# Side-chain swaps in a minibinder against a SnoaL-like domain-containing protein

The target was a SnoaL-like domain-containing protein.

Target sequence: MGESENRAVIERLVQCLNDKRTEVMDDLFHEDAVMDWPQSGEQVIGAVNRRAIYGAFPGLPTITPRRMLSAGDLVTLEATLDYDGPVYRSVFIFELRDGRIARETAYWAEPFEAPDWRAAWVKVDPA

Starting binder: SEEAKELLEATKRVYPIVKEIYDEFEEKEKTEKDEEKLEEVGNLIIFIAGILADLKKLEEALENGDEIRAGRIARQARFELHILGNYLARQ

The predicted pose of the binder on its target:
Amino acid sequence: MGESENRAVIERLVQCLNDKRTEVMDDLFHEDAVMDWPQSGEQVIGAVNRRAIYGAFPGLPTITPRRMLSAGDLVTLEATLDYDGPVYRSVFIFELRDGRIARETAYWAEPFEAPDWRAAWVKVDPA
Amino acid sequence: SEEAKELLEATKRVYPIVKEIYDEFEEKEKTEKDEEKLEEVGNLIIFIAGILADLKKLEEALENGDEIRAGRIARQARFELHILGNYLARQ
Repeated sequence: MGESENRAVIERLVQCLNDKRTEVMDDLFHEDAVMDWPQSGEQVIGAVNRRAIYGAFPGLPTITPRRMLSAGDLVTLEATLDYDGPVYRSVFIFELRDGRIARETAYWAEPFEAPDWRAAWVKVDPA
Repeated sequence: SEEAKELLEATKRVYPIVKEIYDEFEEKEKTEKDEEKLEEVGNLIIFIAGILADLKKLEEALENGDEIRAGRIARQARFELHILGNYLARQ
């Protein structure tokens, strides 16, 4: 599968998540795909467990992409995840096989105020 | 520390409030007839039970003086309580 086609899969995934169309999202994943969450040590293995997560409370966040990069079967996505108030800065690493997601690794980081000790050497972006 | 002591006291005050909310949704589950809504209430009950468990873990960590663990649990509980509060405000 080409690089641009793999990127398009992730773009569609983000659209489906933001539209809350979970049924369409399953076509983007392999049946045995794994969602890996290293911060808690959790893995969601396979479509049955993935569908259960999508249907669970608190539900899906609103995803605002910051940057998406692709190389071969690898796509990375930096995004802001808004859980209807609480916000995370997230990084997703997608590994695709034959144009479908085989593995998704995700990290969530809490935003924090830029510290004063290095202020002279940085430019601070708008939130 | 004084901050840990205050957090412990707040955690103890919050627990029964969340427990009352849990009990209210358990009662709602008993009378819900729509299969889809029943699943949604069930998922919410599981989430609230998780908050109660996290508050107990937070209390334990604070009582043991494990402030790093307590900090991690407190941030998770704050996130969870924020989500619950927003959900309740929309009901």

All structures and binding effects here are model predictions, and experiments might show something different.

## 1. Asp23 to Glu, Asp54 to Ser, Glu59 to Arg

Swapping binder Asp23 to Glu, Asp54 to Ser and Glu59 to Arg left predicted affinity essentially unchanged. None of these positions, on helices 1 and 2, engaged the target consistently before or after. The starting binder remained the reference.

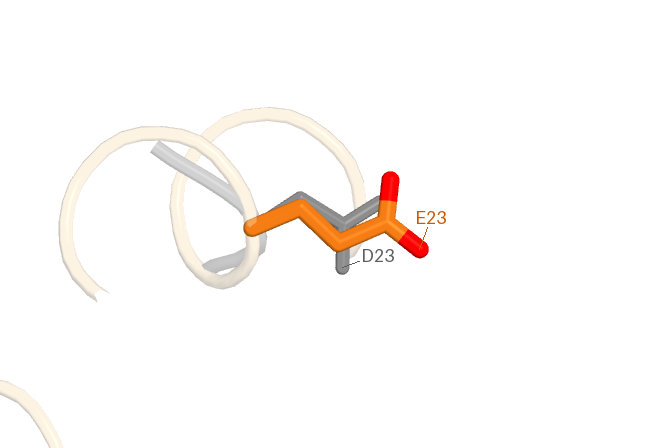
Binder Asp23 to Glu, with the old side chain gray and the new one orange; target residues, blue in other close-ups, are too distant to appear. Only one of the repeated predictions is pictured each time, with dashes for its possible hydrogen bonds; the text counts only contacts that most of the models share.

## 2. Glu20 to Lys, His82 to Trp

The calculation favored Glu20 to Lys with His82 to Trp. On helix 3, His82 had rested against target Gly85 and Pro86. Tryptophan kept those contacts and added a hydrogen bond to the backbone of target Asp84, while binder Asn43 gained contact with target Ala56. Position 20 had no lasting partner, so the indole was the likelier contributor, although the swaps were not separated. Both were carried into the new reference.

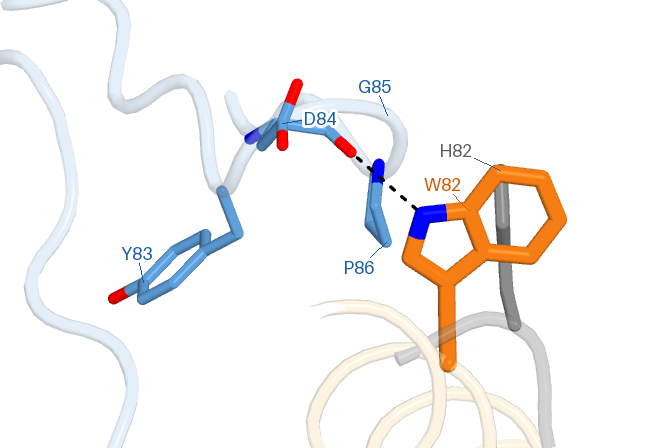
Binder His82 to Trp beside target Tyr83, Asp84, Gly85 and Pro86.

## 3. Asn43 to Tyr, Leu44 to Trp, Trp82 to Tyr

Predicted affinity was far lower with Asn43 to Tyr, Leu44 to Trp and Trp82 to Tyr. The mutant could not be placed reliably on the target. In the reference, Asn43 and Trp82 hydrogen-bonded to the target backbone at Gly55 and Asp84, respectively, while Leu44 had no steady contact. Two adjacent large rings on helix 2 may have been hard to accommodate, and both bonds were put at risk.

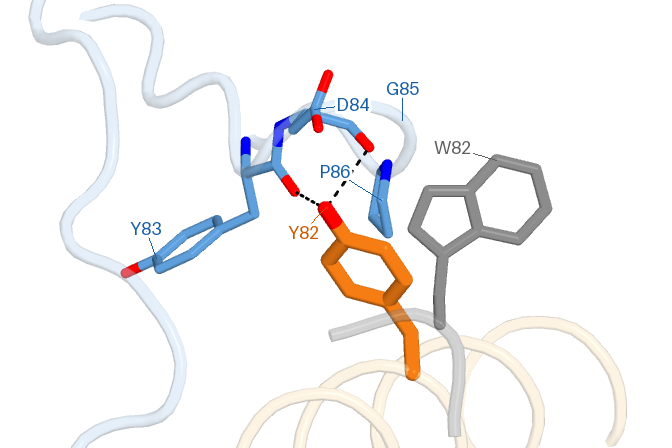
Binder Trp82 to Tyr, with target Tyr83 through Pro86.

## 4. Phe47 to Leu, Arg75 to Gln, Tyr87 to Arg

The mutant combining Phe47 to Leu, Arg75 to Gln and Tyr87 to Arg was strongly disfavored. No trustworthy binding arrangement emerged. Phe47 had lain against target Phe57 and Pro58, Tyr87 against that same proline, and Arg75 against target Glu110. Aromatic faces pair well with proline rings, so removing two from around Pro58 plausibly contributed.

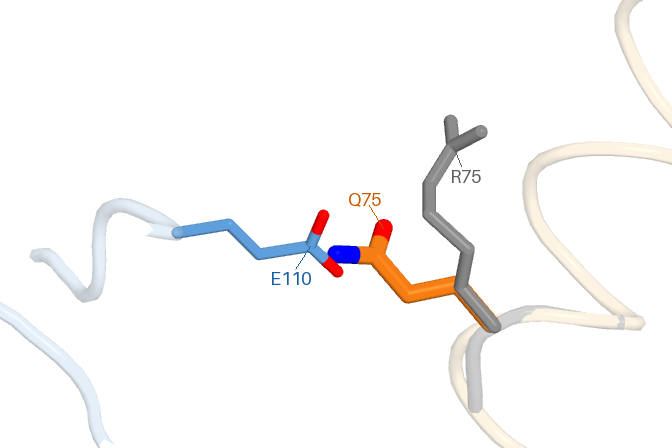
Binder Arg75 to Gln near target Glu110, with the mutant laid onto the reference pose.

## 5. Phe47 to Leu, Arg75 to Glu, Arg90 to Met

Together, Phe47 to Leu, Arg75 to Glu and Arg90 to Met lowered predicted affinity sharply. The mutant's placement was uncertain, but the old contacts suggested three possible costs. Leucine offered less surface to target Phe57 and Pro58, glutamate could repel target Glu110, and methionine could not keep Arg90's salt bridge to target Asp84.

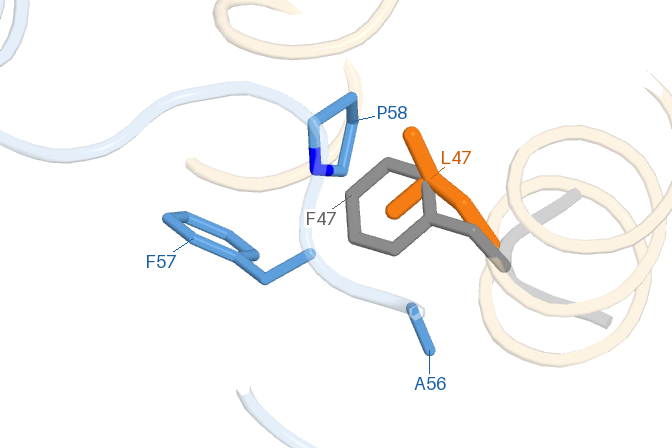
Binder Phe47 to Leu, overlaid on the reference pose beside target Ala56, Phe57 and Pro58.

## 6. Arg13 to Lys, Gly42 to Lys

Arg13 to Lys with Gly42 to Lys was disfavored by the calculation. Neither position held a steady target contact in either design, yet the binder shifted. Its Asn43 lost target Ala56, and its Trp82 lost the bond to the target's Asp84 backbone. A long side chain next to Asn43 might have changed how helix 2 sat, but the contacts did not establish a cause.

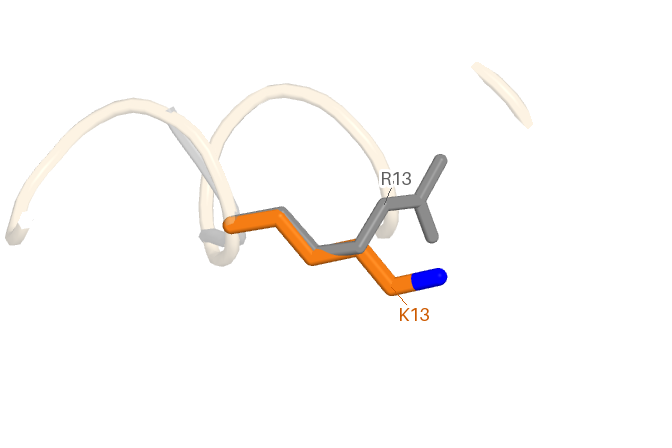
Binder Arg13 to Lys, with the old binder laid onto the new pose and no target residue near enough to draw.

## 7. Phe47 to Trp, Arg75 to Met, Tyr87 to Phe

Predicted affinity fell with Phe47 to Trp, Arg75 to Met and Tyr87 to Phe. Trp47 still covered target Phe57 and Pro58, but Met75 only grazed target Glu110, and ring 87 moved from target Pro58 to Phe57. Binder Ile83 gained target Pro86, while Asn43 lost target Ala56 and Trp82 lost its hydrogen bond. Keeping both positions aromatic apparently allowed docking without preserving the whole fit.

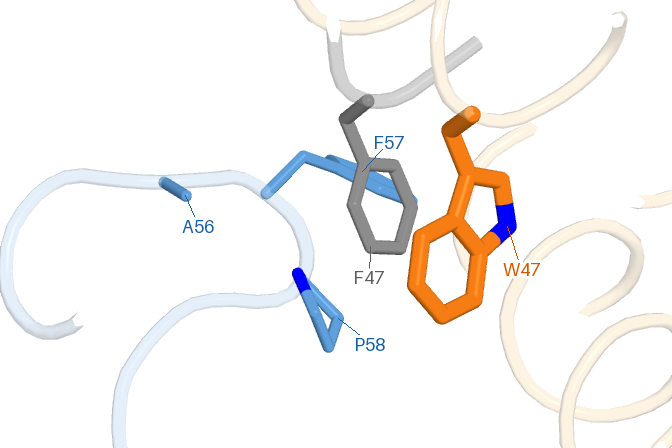
Binder Phe47 to Trp against target Ala56, Phe57 and Pro58.

## 8. Phe47 to Arg, Arg75 to Gln, Tyr87 to Phe

The calculation heavily disfavored Phe47 to Arg, Arg75 to Gln and Tyr87 to Phe. It found no dependable pose. Since Phe87 had been compatible with docking in mutant 7, suspicion fell on the other swaps, particularly the charge introduced opposite the target's nonpolar Phe57 and Pro58.

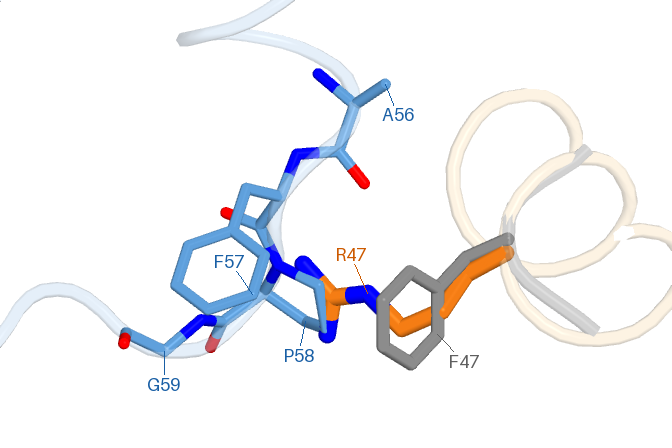
Binder Phe47 to Arg, superimposed on the reference pose near target Ala56 through Gly59.

## 9. Glu9 to Lys, Ile51 to Val

With Glu9 to Lys and Ile51 to Val, predicted affinity was lower. Neither site touched the target consistently, but the pose moved, and binder Asn43 and Trp82 lost the same interactions as in mutant 6. The direct contacts offered no explanation; altered packing within the binder was one possibility.

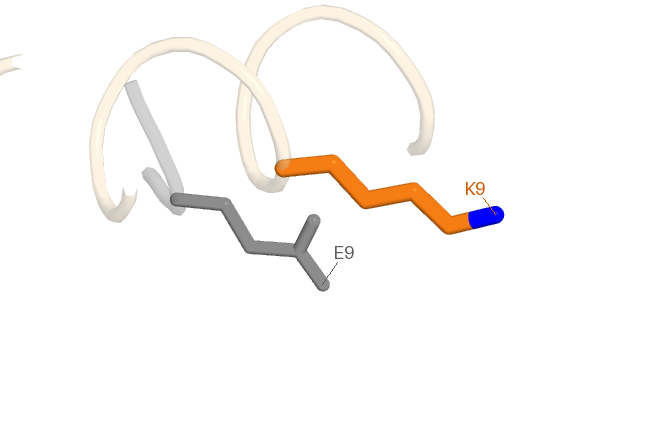
Binder Glu9 to Lys, with no target residue close enough to show.

## 10. Leu44 to Ile, Trp82 to His

Changing Leu44 to Ile and Trp82 back to His was disfavored. Position 44 still lacked a stable partner. Histidine retained target Gly85 and Pro86 but gave up the bond to the target's Asp84 backbone. That mirrored mutant 2 and suggested the indole helped in this setting, though a cost from isoleucine could not be excluded.

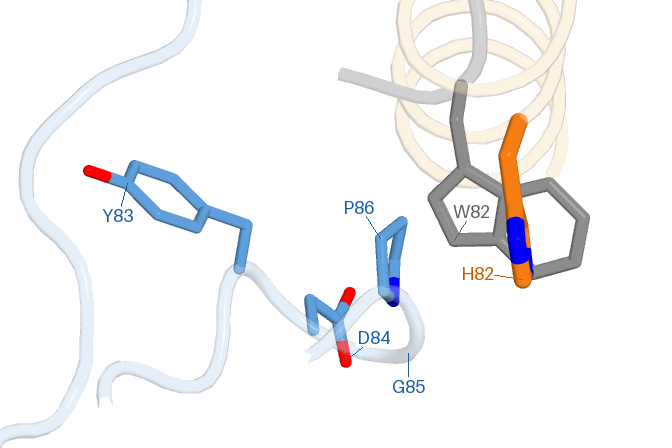
Binder Trp82 to His alongside target Tyr83, Asp84, Gly85 and Pro86.

## 11. Arg75 to Gly, Phe79 to Leu

Arg75 to Gly plus Phe79 to Leu gave much lower predicted affinity. The complex was too uncertain to read new contacts from. Phe79 had nestled among target Phe57, Tyr83, Pro86 and Tyr88, a ring-lined patch that leucine probably filled less well. Glycine also removed the side chain that met target Glu110 and may have loosened helix 3.

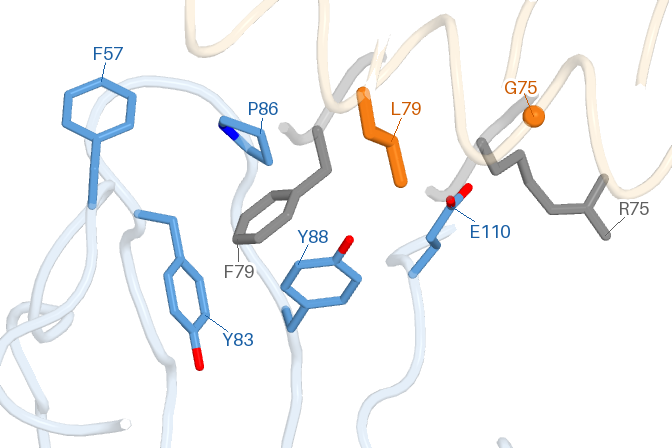
Binder Phe79 to Leu and Arg75 to Gly, with target Phe57, Tyr83, Pro86, Tyr88 and Glu110.

## 12. Phe79 to Ile, Trp82 to Ile, Asn86 to Glu

Three helix 3 swaps, Phe79 to Ile, Trp82 to Ile and Asn86 to Glu, were strongly disfavored. The binder found no convincing seat. Two interface rings were gone, along with the Asn86 amide that had bonded to the backbone of target Tyr83 and Asp84. Charged glutamate cannot donate hydrogen bonds and may also have repelled that aspartate.

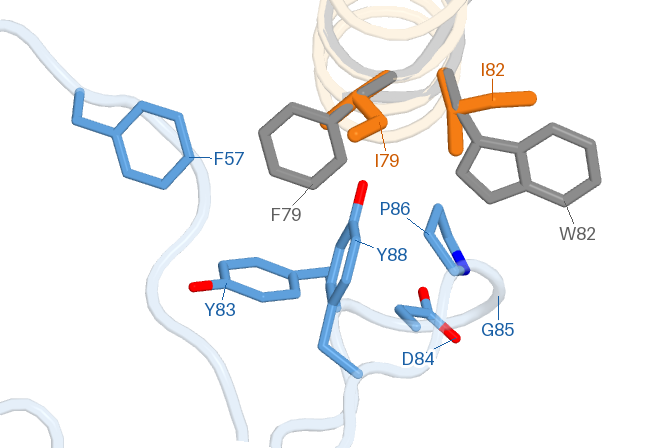
Binder Phe79 to Ile and Trp82 to Ile, laid onto the reference pose by target Phe57, Tyr83 through Pro86, and Tyr88.

## 13. Asn43 to Ile, Ile83 to Leu

Predicted affinity dropped steeply for Asn43 to Ile with Ile83 to Leu. No reliable pose remained. Isoleucine's side chain could not reproduce Asn43's bond to target Gly55. Binder Ile83 had fitted against target Phe57, Pro58 and Tyr83, where leucine's different branching might have mattered. Either swap could have been responsible.

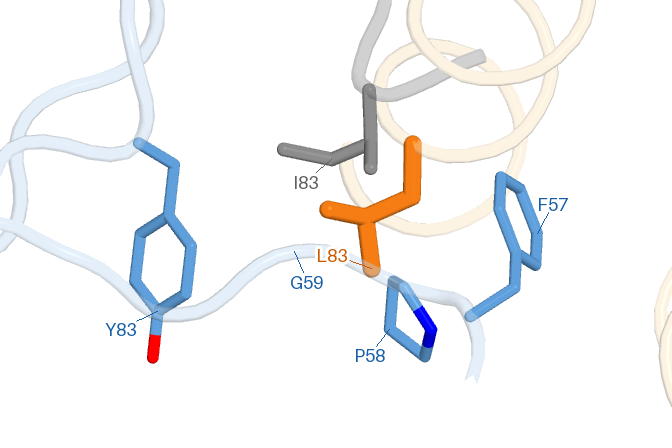
Binder Ile83 to Leu among target Phe57, Pro58, Gly59 and Tyr83.

## 14. Lys33 to Glu, Glu80 to Ala, Trp82 to His

The mutant carrying Lys33 to Glu, Glu80 to Ala and Trp82 to His was disfavored by a wide margin. Its docking was unresolved. Neither Lys33, in a binder loop, nor Glu80, on helix 3, had made a persistent target contact. Losing the indole's hydrogen bond may have contributed, but the contacts did not explain so large a drop.

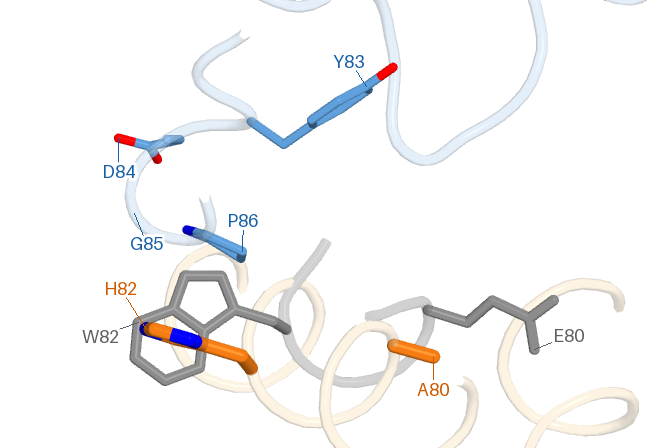
Binder Trp82 to His and Glu80 to Ala, with target Tyr83 through Pro86.

## 15. Leu44 to Arg, Ala53 to Leu, Trp82 to His

Predicted affinity was far higher with Leu44 to Arg, Ala53 to Leu and Trp82 to His. Where Leu44 had lacked a steady partner, arginine hydrogen-bonded to the backbone of target Gly55 and Ala56 and lay against target Pro58. Its long reach and multiple donors suit exposed carbonyls. Binder Ile83 also gained target Gly59, His82 kept only target Pro86, and Leu53 made no lasting contact. Arg44 was thus the likeliest source of the gain, though it was not tested alone. This mutant became the reference.

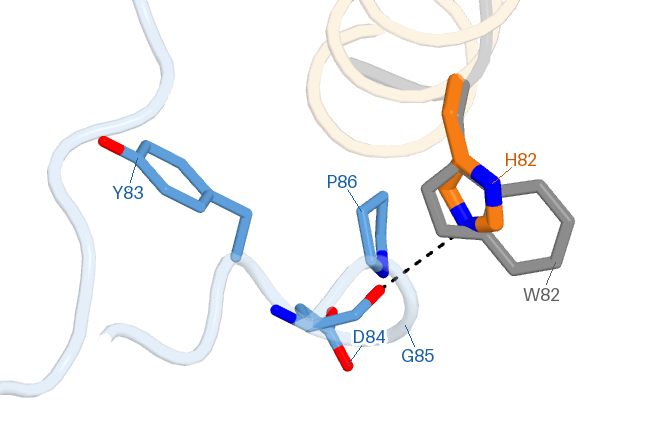
Binder Trp82 to His next to target Tyr83, Asp84, Gly85 and Pro86.

## 16. Arg44 to Ile, Leu53 to Lys

The calculation strongly disfavored Arg44 to Ile with Leu53 to Lys. Isoleucine lost the backbone bonds and merely brushed target Pro58. Binder Asn43 no longer nestled against target Gly55, Ile83 lost target Gly59, and Asn86 lost its bond to target Tyr83. Position 53 still had no steady partner, which supported Arg44 as an anchor without ruling out an internal role for Leu53.

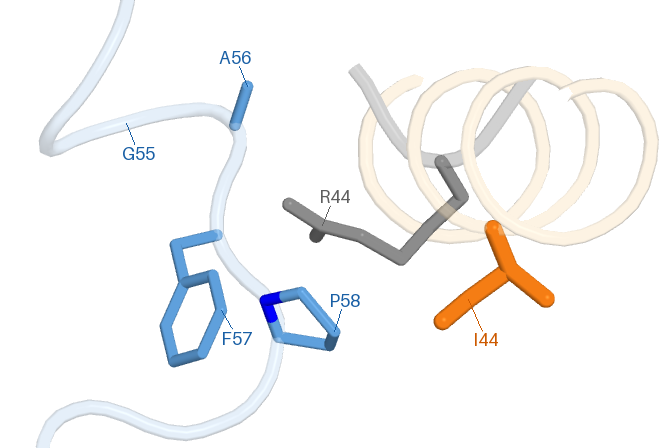
Binder Arg44 to Ile beside target Gly55, Ala56, Phe57 and Pro58.

## 17. Arg44 to Thr, Ile83 to Gln

Arg44 to Thr and Ile83 to Gln left predicted affinity much lower. The mutant could not be positioned with confidence. Threonine was probably too short to replace arginine's bonds, and glutamine brought a polar amide to the largely nonpolar surface around target Phe57, Pro58 and Tyr83.

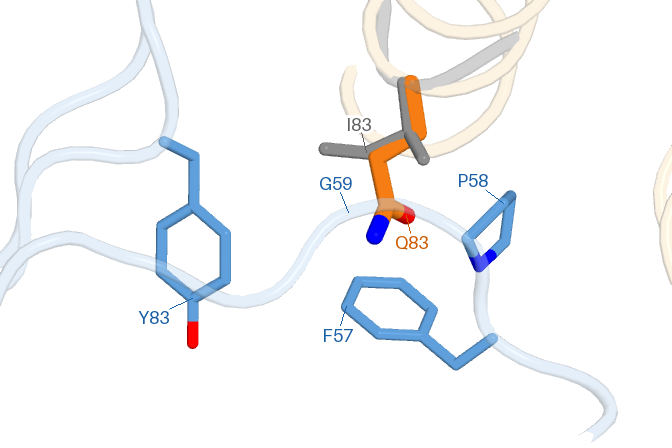
Binder Ile83 to Gln, overlaid on the reference pose with target Phe57, Pro58, Gly59 and Tyr83.

## The final design and what the predictions favor

Mutant 15 was the best overall, with a confidently modelled interface and far higher predicted affinity than the start. It carried Glu20 to Lys, Leu44 to Arg and Ala53 to Leu, with position 82 back at histidine.

Final binder: SEEAKELLEATKRVYPIVKKIYDEFEEKEKTEKDEEKLEEVGNRIIFIAGILLDLKKLEEALENGDEIRAGRIARQARFELHILGNYLARQ

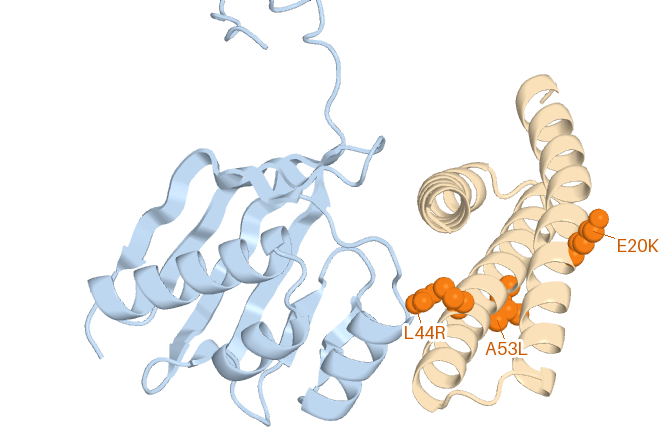
The final complex, with the target pale blue, the binder pale orange and side chains that differ from the start as orange spheres.

The predictions favored a close nonpolar fit bordered by hydrogen bonds to the target's backbone. At the centre, binder Phe47 covered target Phe57 and Pro58, Phe79 met target Phe57, Tyr83, Pro86 and Tyr88, and the branched Ile83 spanned both target segments. Binder Tyr87 and His82 set rings against target Pro58 and Pro86, respectively; tryptophan at 82 was dispensable in the design with Arg44.

At the rim, the preference was for hydrogen-bond donors: binder Asn43 and Arg44 at target Gly55 and Ala56, Asn86 at target Tyr83 and Asp84, and Arg90, which ended up bonded to the backbone of target Pro58.

Because swaps came in groups, these individual preferences remain inferences. The calculations argued against replacing the rings at binder positions 47 and 79 with nonaromatic side chains, reshaping Ile83 or making it polar, and removing the rim's donors. They also cautioned against assuming that swaps outside the interface are harmless.